The binder covers a surface of a Halobacteria universal stress protein made of a largely hydrophobic strand near the C-terminus, the loops and helices beside it, and the N-terminal loop. It is a 69-residue minibinder whose first strand pairs with that target strand, with its first helix lying alongside.

Target sequence: MTDSFLETVLVPIANERDAEQTCEAILGKLGDDSATVHVVHVIEKAGGAPDKASVTQREERAERIFELVESTLAGTNTDVDTEILYGTDVAGTILDRARDLEATSIVFTPRGASRWVKLLTGDVAQKLLTNTDRPLVILPRPDHE

Starting binder: QRYLEFGKNTPIIQVPLEQYSSHMKSVKAFFKKLPKDIKVKFYGLRETYDKDGKLIDEEIKYYEFKYNQ

Here is the predicted structure of the unmutated complex.
């Protein structure tokens, strides 16, 4: 039986390496019998609409990210959904989707090597820490490089 | 500012302060069931900002779970 704070988990993933490390951290620290993992990739619409070719390339990258997630979590008891999000504010887009899904938590791994949460690099991580209205689960990267 | 220290192998769970007590039991129960040694840092946090976006108040609750299996 999955605890309520991990019943529906929103997992923002920025790139292929992030996908590998985050999924491995989920399995390594949270186990493989979570209820639902909803993986999102945000395509940012900063400063204006990009051309169609640029959007297509970003969407193709998102599909590669999702293929990595699905293959890494294959054979587990984890139910996986994937979704591309579009927005001008990446953290706000993630928080809005978590609200719409009624996600029980948001799970991510930090970028960089810092051992201090306050020193995590990336505007997105800090905005999530500051503005979350639900549990935020911050997993250490599983590779001990 | 060390209340959010991220350990190398330590998950951190941060909740809005008003949710700290309601989540405490479920977080404890979840990590207690895991079959390995684990330390987890659990924070309740409330930050208050003025209309210019400046942090003017901060309240924190903290608990650390340590389980050996």
């Amino acid at each position: 039986m999955t605890d309520s704070f991990l019943e529906t988990v929103l997992v923002p993933i920025a790139n292929e390496r992030d996908a590998e490390q985050t999924c491995e951290a989920i399995l390594g620290k949270l186990g493989d019998d979570s209820a639902t993992v909803h993986v999102v990739h945000v395509i940012e619409k900063a400063g204006g609409a990009p051309d169609k070719a640029s959007v297509t390339q970003r969407e193709e990258r998102a599909e590669r990210i999702f293929e990595l997630v699905e293959s890494t979590l294959a054979g587990t008891n984890t139910d996986v959904d994937t979704e591309i999000l579009y927005g001008t504010d990446v953290a706000g887009t993630i928080l809005d989707r978590a609200r719409d899904l009624e996600a029980t938590s948001i799970v991510f791994t930090p970028r960089g090597a810092s051992r201090w949460v306050k020193l995590l690099t990336g505007d997105v991580a800090q905005k999530l820490l500051t503005n979350t209205d639900r549990p935020l689960v911050i997993l250490p990267r599983p590779d001990h490089e | 500012q060390r209340y959010l220290e991220f350990g190398k192998n330590t998950p951190i769970i941060q909740v809005p302060l008003e949710q700290y007590s309601s989540h405490m039991k479920s977080v404890k129960a979840f990590f207690k069931k895991l079959p390995k040694d684990i330390k987890v840092k659990f924070y309740g946090l409330r930050e208050t900002y003025d209309k210019d976006g400046k942090l003017i108040d901060e309240e924190i609750k903290y608990y650390e779970f340590k389980y050996n299996q």

All complexes here are modelled, and all outcomes are predictions, not measurements. Each mutant is made from the reference, the best design so far, and compared with it. Mutations are always in the binder.

F30Y changes a helix residue resting on target F5, L6 and L30. It appears beneficial to predicted binding and becomes the reference. Tyrosine keeps that packing and adds a hydrogen bond to the target's K29 backbone, probably anchoring the ring. Binder K33 also gains a salt bridge to target D3.

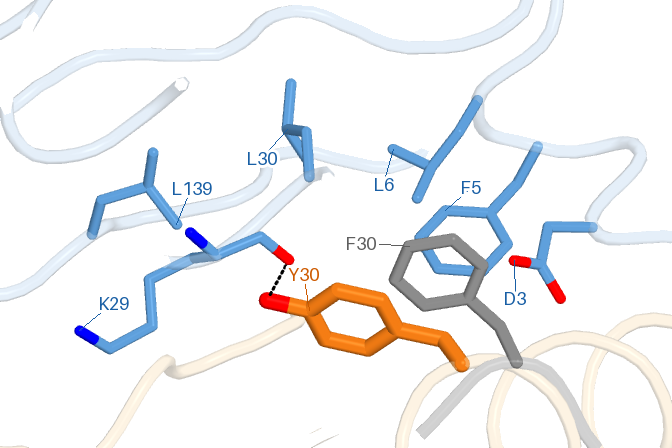
F30Y near target F5, L6, K29 and L30, with the old side chain gray, the new one orange and target residues blue. Dashes in these pictures mark polar contacts in a single prediction; the discussion ignores those that don't recur across predictions.

L4P and A29S replace a leucine that packs and backbone-bonds with target V117, and an alanine grazing target D3. The modelled interface is likely better than the reference's, and both are kept. P4 has no steady contact, while S29 hydrogen-bonds to D3. That bond may help, though neither mutation is tested alone.

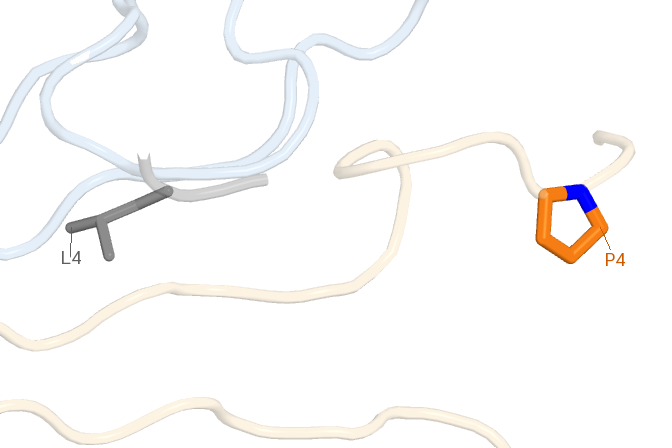
L4P, with the old binder laid onto the new pose and no target residue close enough to draw.

F6M and N9D alter loop residues that now only brush the target, F6 at W116 and N9 at K29 and P140. Predicted affinity is diminished, so the reference stands. M6 packs against target I138 and P140, and D9 forms a salt bridge with target K29. Binder Y30 loses its backbone hydrogen bond, which may outweigh these gains.

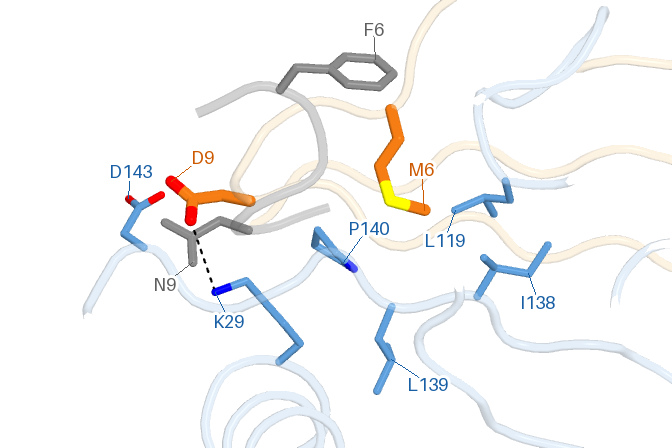
F6M and N9D near target K29, I138 and P140, with the old binder laid onto the new pose.

R2F and F6M replace an arginine with no steady contact and the same phenylalanine beside target W116. The pair appears beneficial in the model and is carried forward. F2 makes no steady contact either, but M6 settles against target P110, V117, I138 and P140 and backbone-bonds to R115. Flexible methionine plausibly suits this hydrophobic patch, though its mixed results suggest that accompanying mutations matter.

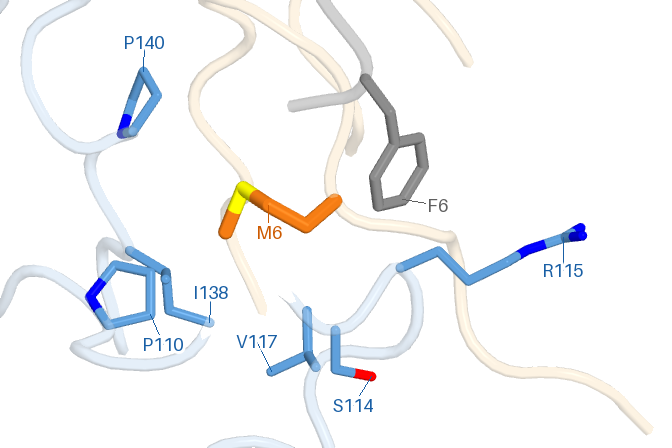
F6M near target P110, R115, V117, I138 and P140, with the old binder laid onto the new pose.

E47Q and D57E change a glutamate salt-bridged to target K118 and an aspartate without steady contacts. The computed interface is likely worse, and both are dropped. Q47 merely grazes target T130, and E57 stays free. Losing the bridge may contribute, but binder Y30 also shifts its hydrogen bond from target K29 to G31.

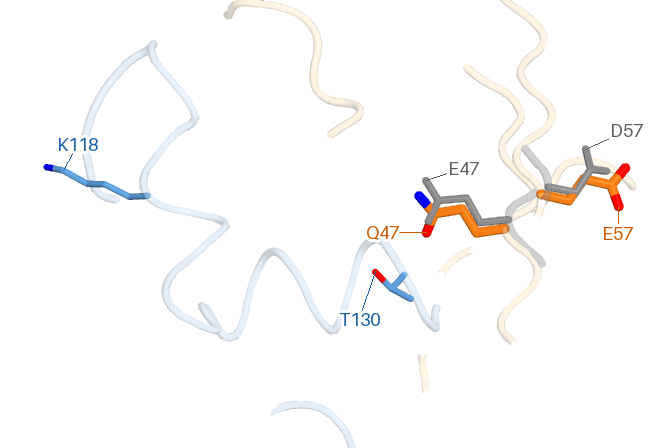
E47Q and D57E, shown with target K118 and T130.

I12M and Y30R replace an isoleucine packed and backbone-paired with target I138, and the tyrosine anchored at target F5, L6, K29 and L30. Predicted affinity falls far below the reference's. M12 keeps the pairing but leans on target V117 instead, while R30 retains only F5 and L6. A charged side chain probably fits this hydrophobic patch poorly.

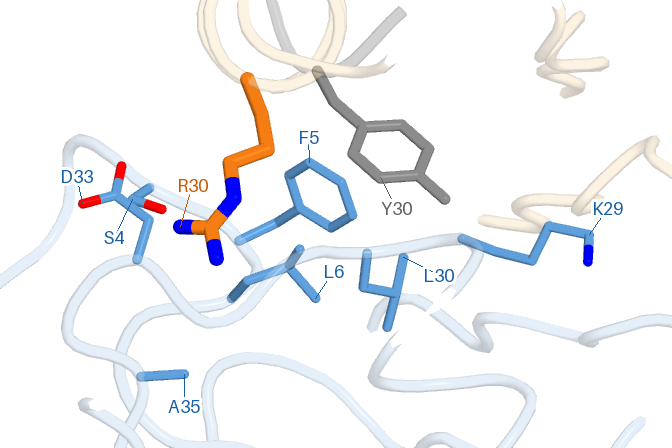
Y30R near target F5, L6, K29 and L30.

Q14I removes a side-chain hydrogen bond to the target's L129 backbone, at a position paired with target L136. It appears detrimental to predicted binding and is not kept. I14 stays paired and packs on L129, but binder Y30 loses its hydrogen bond. In this background, the new packing seems not to repay the lost bonds.

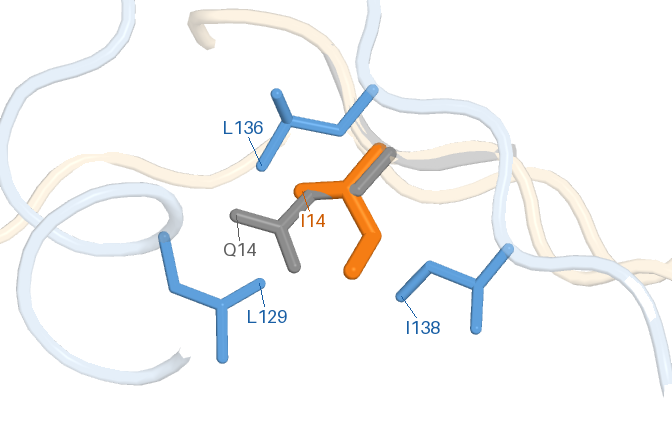
Q14I near target L129, L136 and I138.

K8S and K33Y replace lysines salt-bridged to target D143 and D33, respectively. The modelled interface is likely far worse than the reference's. S8 has no steady contact, Y33 lies against target G31, and binder Y30 loses its hydrogen bond. Positive charge probably suits these acidic edges, though the two losses cannot be separated.

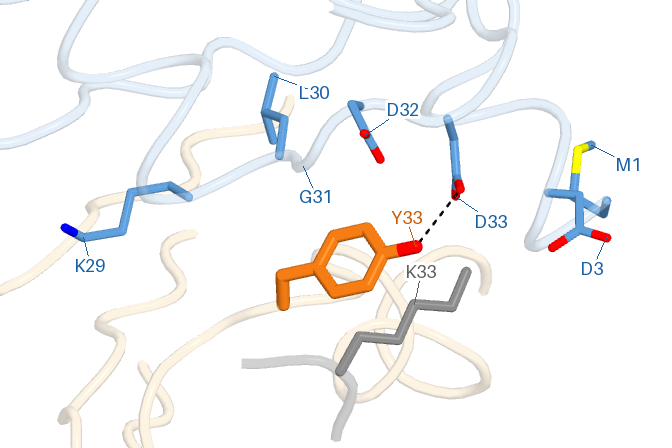
K33Y near target D3, G31, D32 and D33.

S26E and Y30H change a serine resting on target F5 and the tyrosine bonded to the target's K29 backbone. Predicted affinity is diminished, and neither is kept. E26 adds a hydrogen bond to the F5 backbone, and H30 keeps the packing while bonding to the target's L30 backbone instead. Binder P11 and L34 slip off K29 and I13 off F5, so the new bonds may come at the cost of fit.

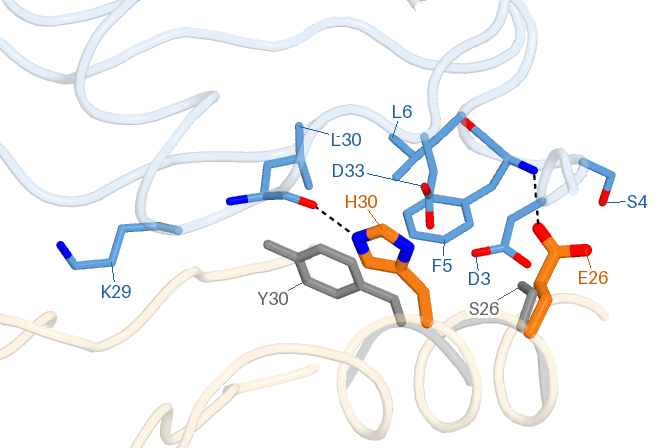
Y30H and S26E near target F5, L6, K29 and L30.

M6Q, P11E, Q14E and V27G alter the methionine in the target's P110 patch, a proline against target K29 and P140, the glutamine bonded to target L129, and a valine on target F5. The set appears strongly detrimental to predicted binding. The model cannot place this mutant reliably, so its contacts are unknown. Stripping several hydrophobic side chains while adding negative charge is a plausible cause.

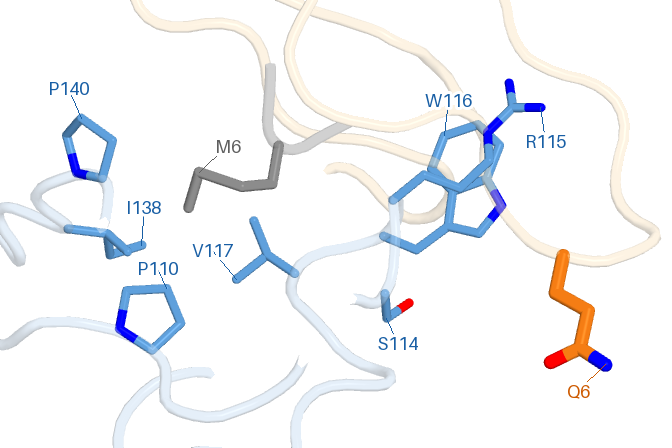
M6Q near target P110, V117, I138 and P140, with the mutant laid onto the earlier design's pose.

F2R and I12L restore arginine at a position lacking steady contacts and change the isoleucine on target I138. The computed interface is likely far worse, so the reference stands. R2 stays free, while L12 keeps its pairing and touches target V117 and I138. Binder M6 loses target P110, but the contacts hardly explain so large a drop.

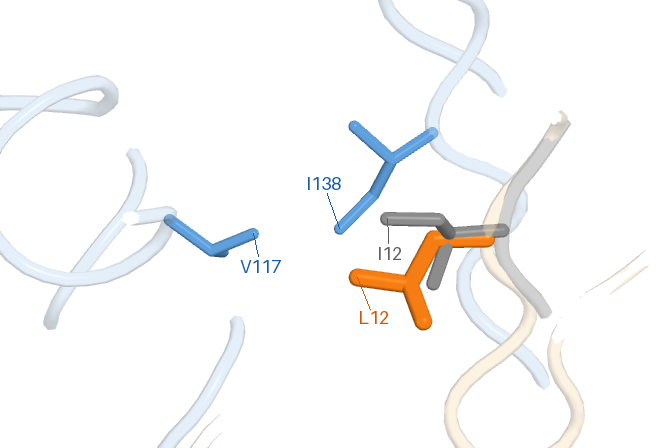
I12L near target V117 and I138.

I12V and Y49F trim residues packed against target I138 and T130, respectively. Predicted affinity is about the same, and the reference is unchanged. Both new residues keep those contacts. Valine, like isoleucine, is beta-branched and favors strands, which may be why it is tolerated.

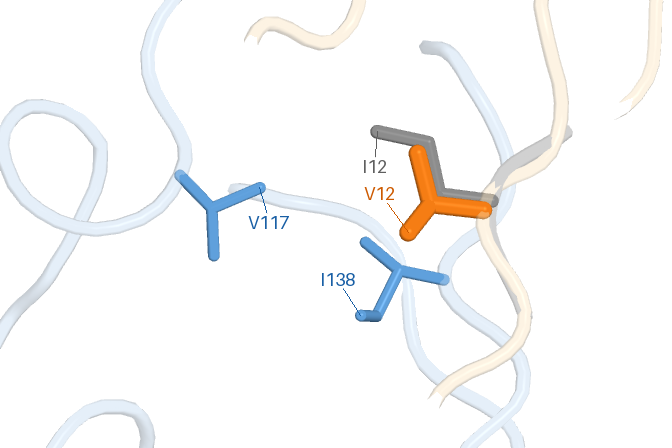
I12V near target V117 and I138.

Y3N, P11A, S26A and Y30T shrink residues touching target K118, the K29 and P140 pair, F5, and the patch around L6, respectively. They appear detrimental to predicted binding and are dropped. N3 gains a hydrogen bond to the K118 backbone and A26 still meets F5, but A11 and T30 scarcely reach the target. Lost packing is the likely cost.

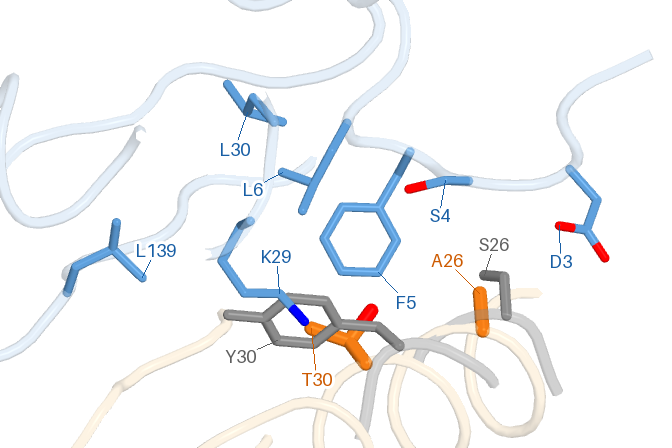
Y30T and S26A near target F5, L6, K29 and L30.

F2D, Y3F, H23Q and Y30F change a residue without steady contacts, residues on target K118 and P135, and the tyrosine bonded to target K29. The modelled interface is likely far worse than the reference's. D2 is free, F3 only brushes target W116, Q23 keeps P135, and F30 packs without the hydrogen bond. That loss fits the earlier F30Y result, but need not explain the whole drop.

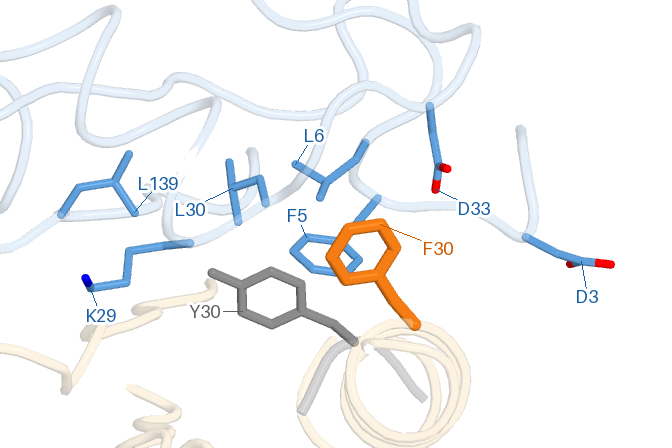
Y30F near target F5, L6, K29 and L30.

E47I and Y49E replace the glutamate bridged to target K118 and the tyrosine on target T130. Predicted affinity is roughly retained, and the reference stays. I47 takes over the packing on T130 as E49 all but leaves it. One contact may offset the other, and the salt bridge looks dispensable here.

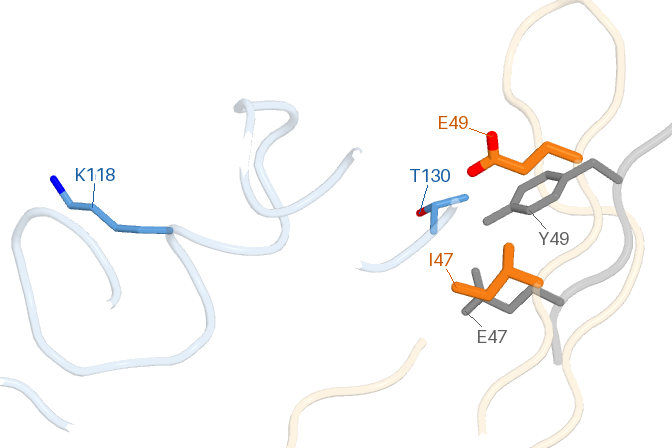
E47I and Y49E near target K118 and T130.

K25D reverses the charge of a helix residue with no steady target contact. It appears inconsequential for predicted binding and is not adopted. D25 makes no steady contact either, which probably explains the indifference.

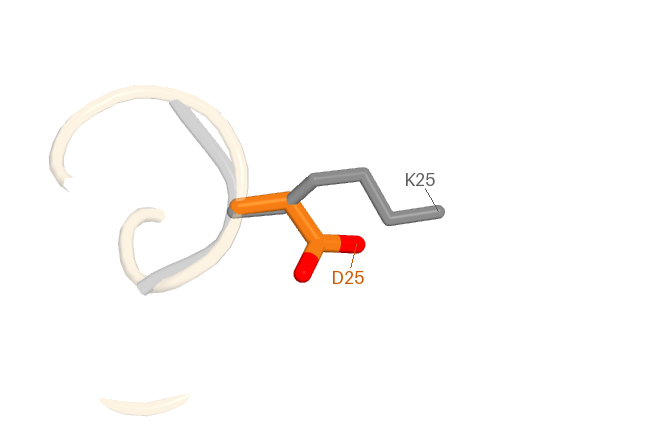
K25D, with no target residue close enough to draw.

P11I, Q14I, H23Y and E47Q change residues touching target K29 and P140, L129 and L136, P135, and K118, respectively. The computed interface is likely better, and this mutant becomes the reference. On the target, I11 packs against K29 and L139, I14 against L129 and I138, and Y23 against F5 and P135, while Q47 hydrogen-bonds to Q126 and T130. Binder F2 and L45 also close on L129. Q14I and E47Q both featured in poorer mutants, so the gain probably depends on the combination and its broader hydrophobic cover.

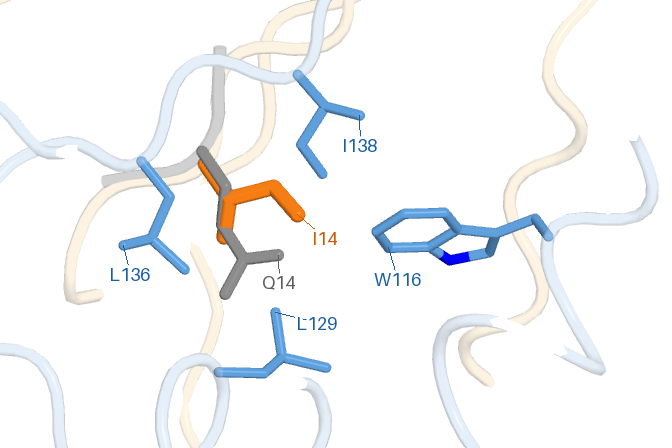
Q14I near target W116, L129, L136 and I138.

That mutant is the best overall, with a confidently modelled interface and predicted binding far better than the start's. It carries R2F, L4P, F6M, P11I, Q14I, H23Y, A29S, F30Y and E47Q.

Final binder: QFYPEMGKNTIIIIVPLEQYSSYMKSVKSYFKKLPKDIKVKFYGLRQTYDKDGKLIDEEIKYYEFKYNQ

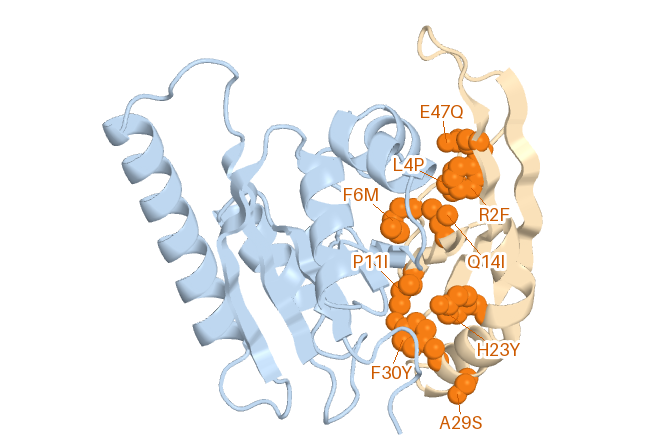
The final complex, with the target pale blue, the binder pale orange and side chains that differ from the start as orange spheres.

The predictions favor a binder strand paired through positions 12 and 14 with target I138 and L136, with isoleucine or valine at 12 and hydrophobic residues at 13, 15 and 16 covering target V137, P135 and the preceding loop. Isoleucine at 14 is favored only in company, here with I11, Y23 and Q47. On the helix, tyrosine at 30 has the clearest support, packing on target F5 and L6 while bonding to the K29 backbone. S29 and K33 complement the nearby aspartates. M6 covers the patch around target P110, and F2 joins the cluster on target L129.

The predictions disfavor replacing Y30, removing the lysines at 8 and 33 together, and stripping hydrophobic contacts. Charge at 2 and leucine or methionine at 12 also look risky, though each was tried only alongside other mutations. Positions 25 and 49 seem more forgiving.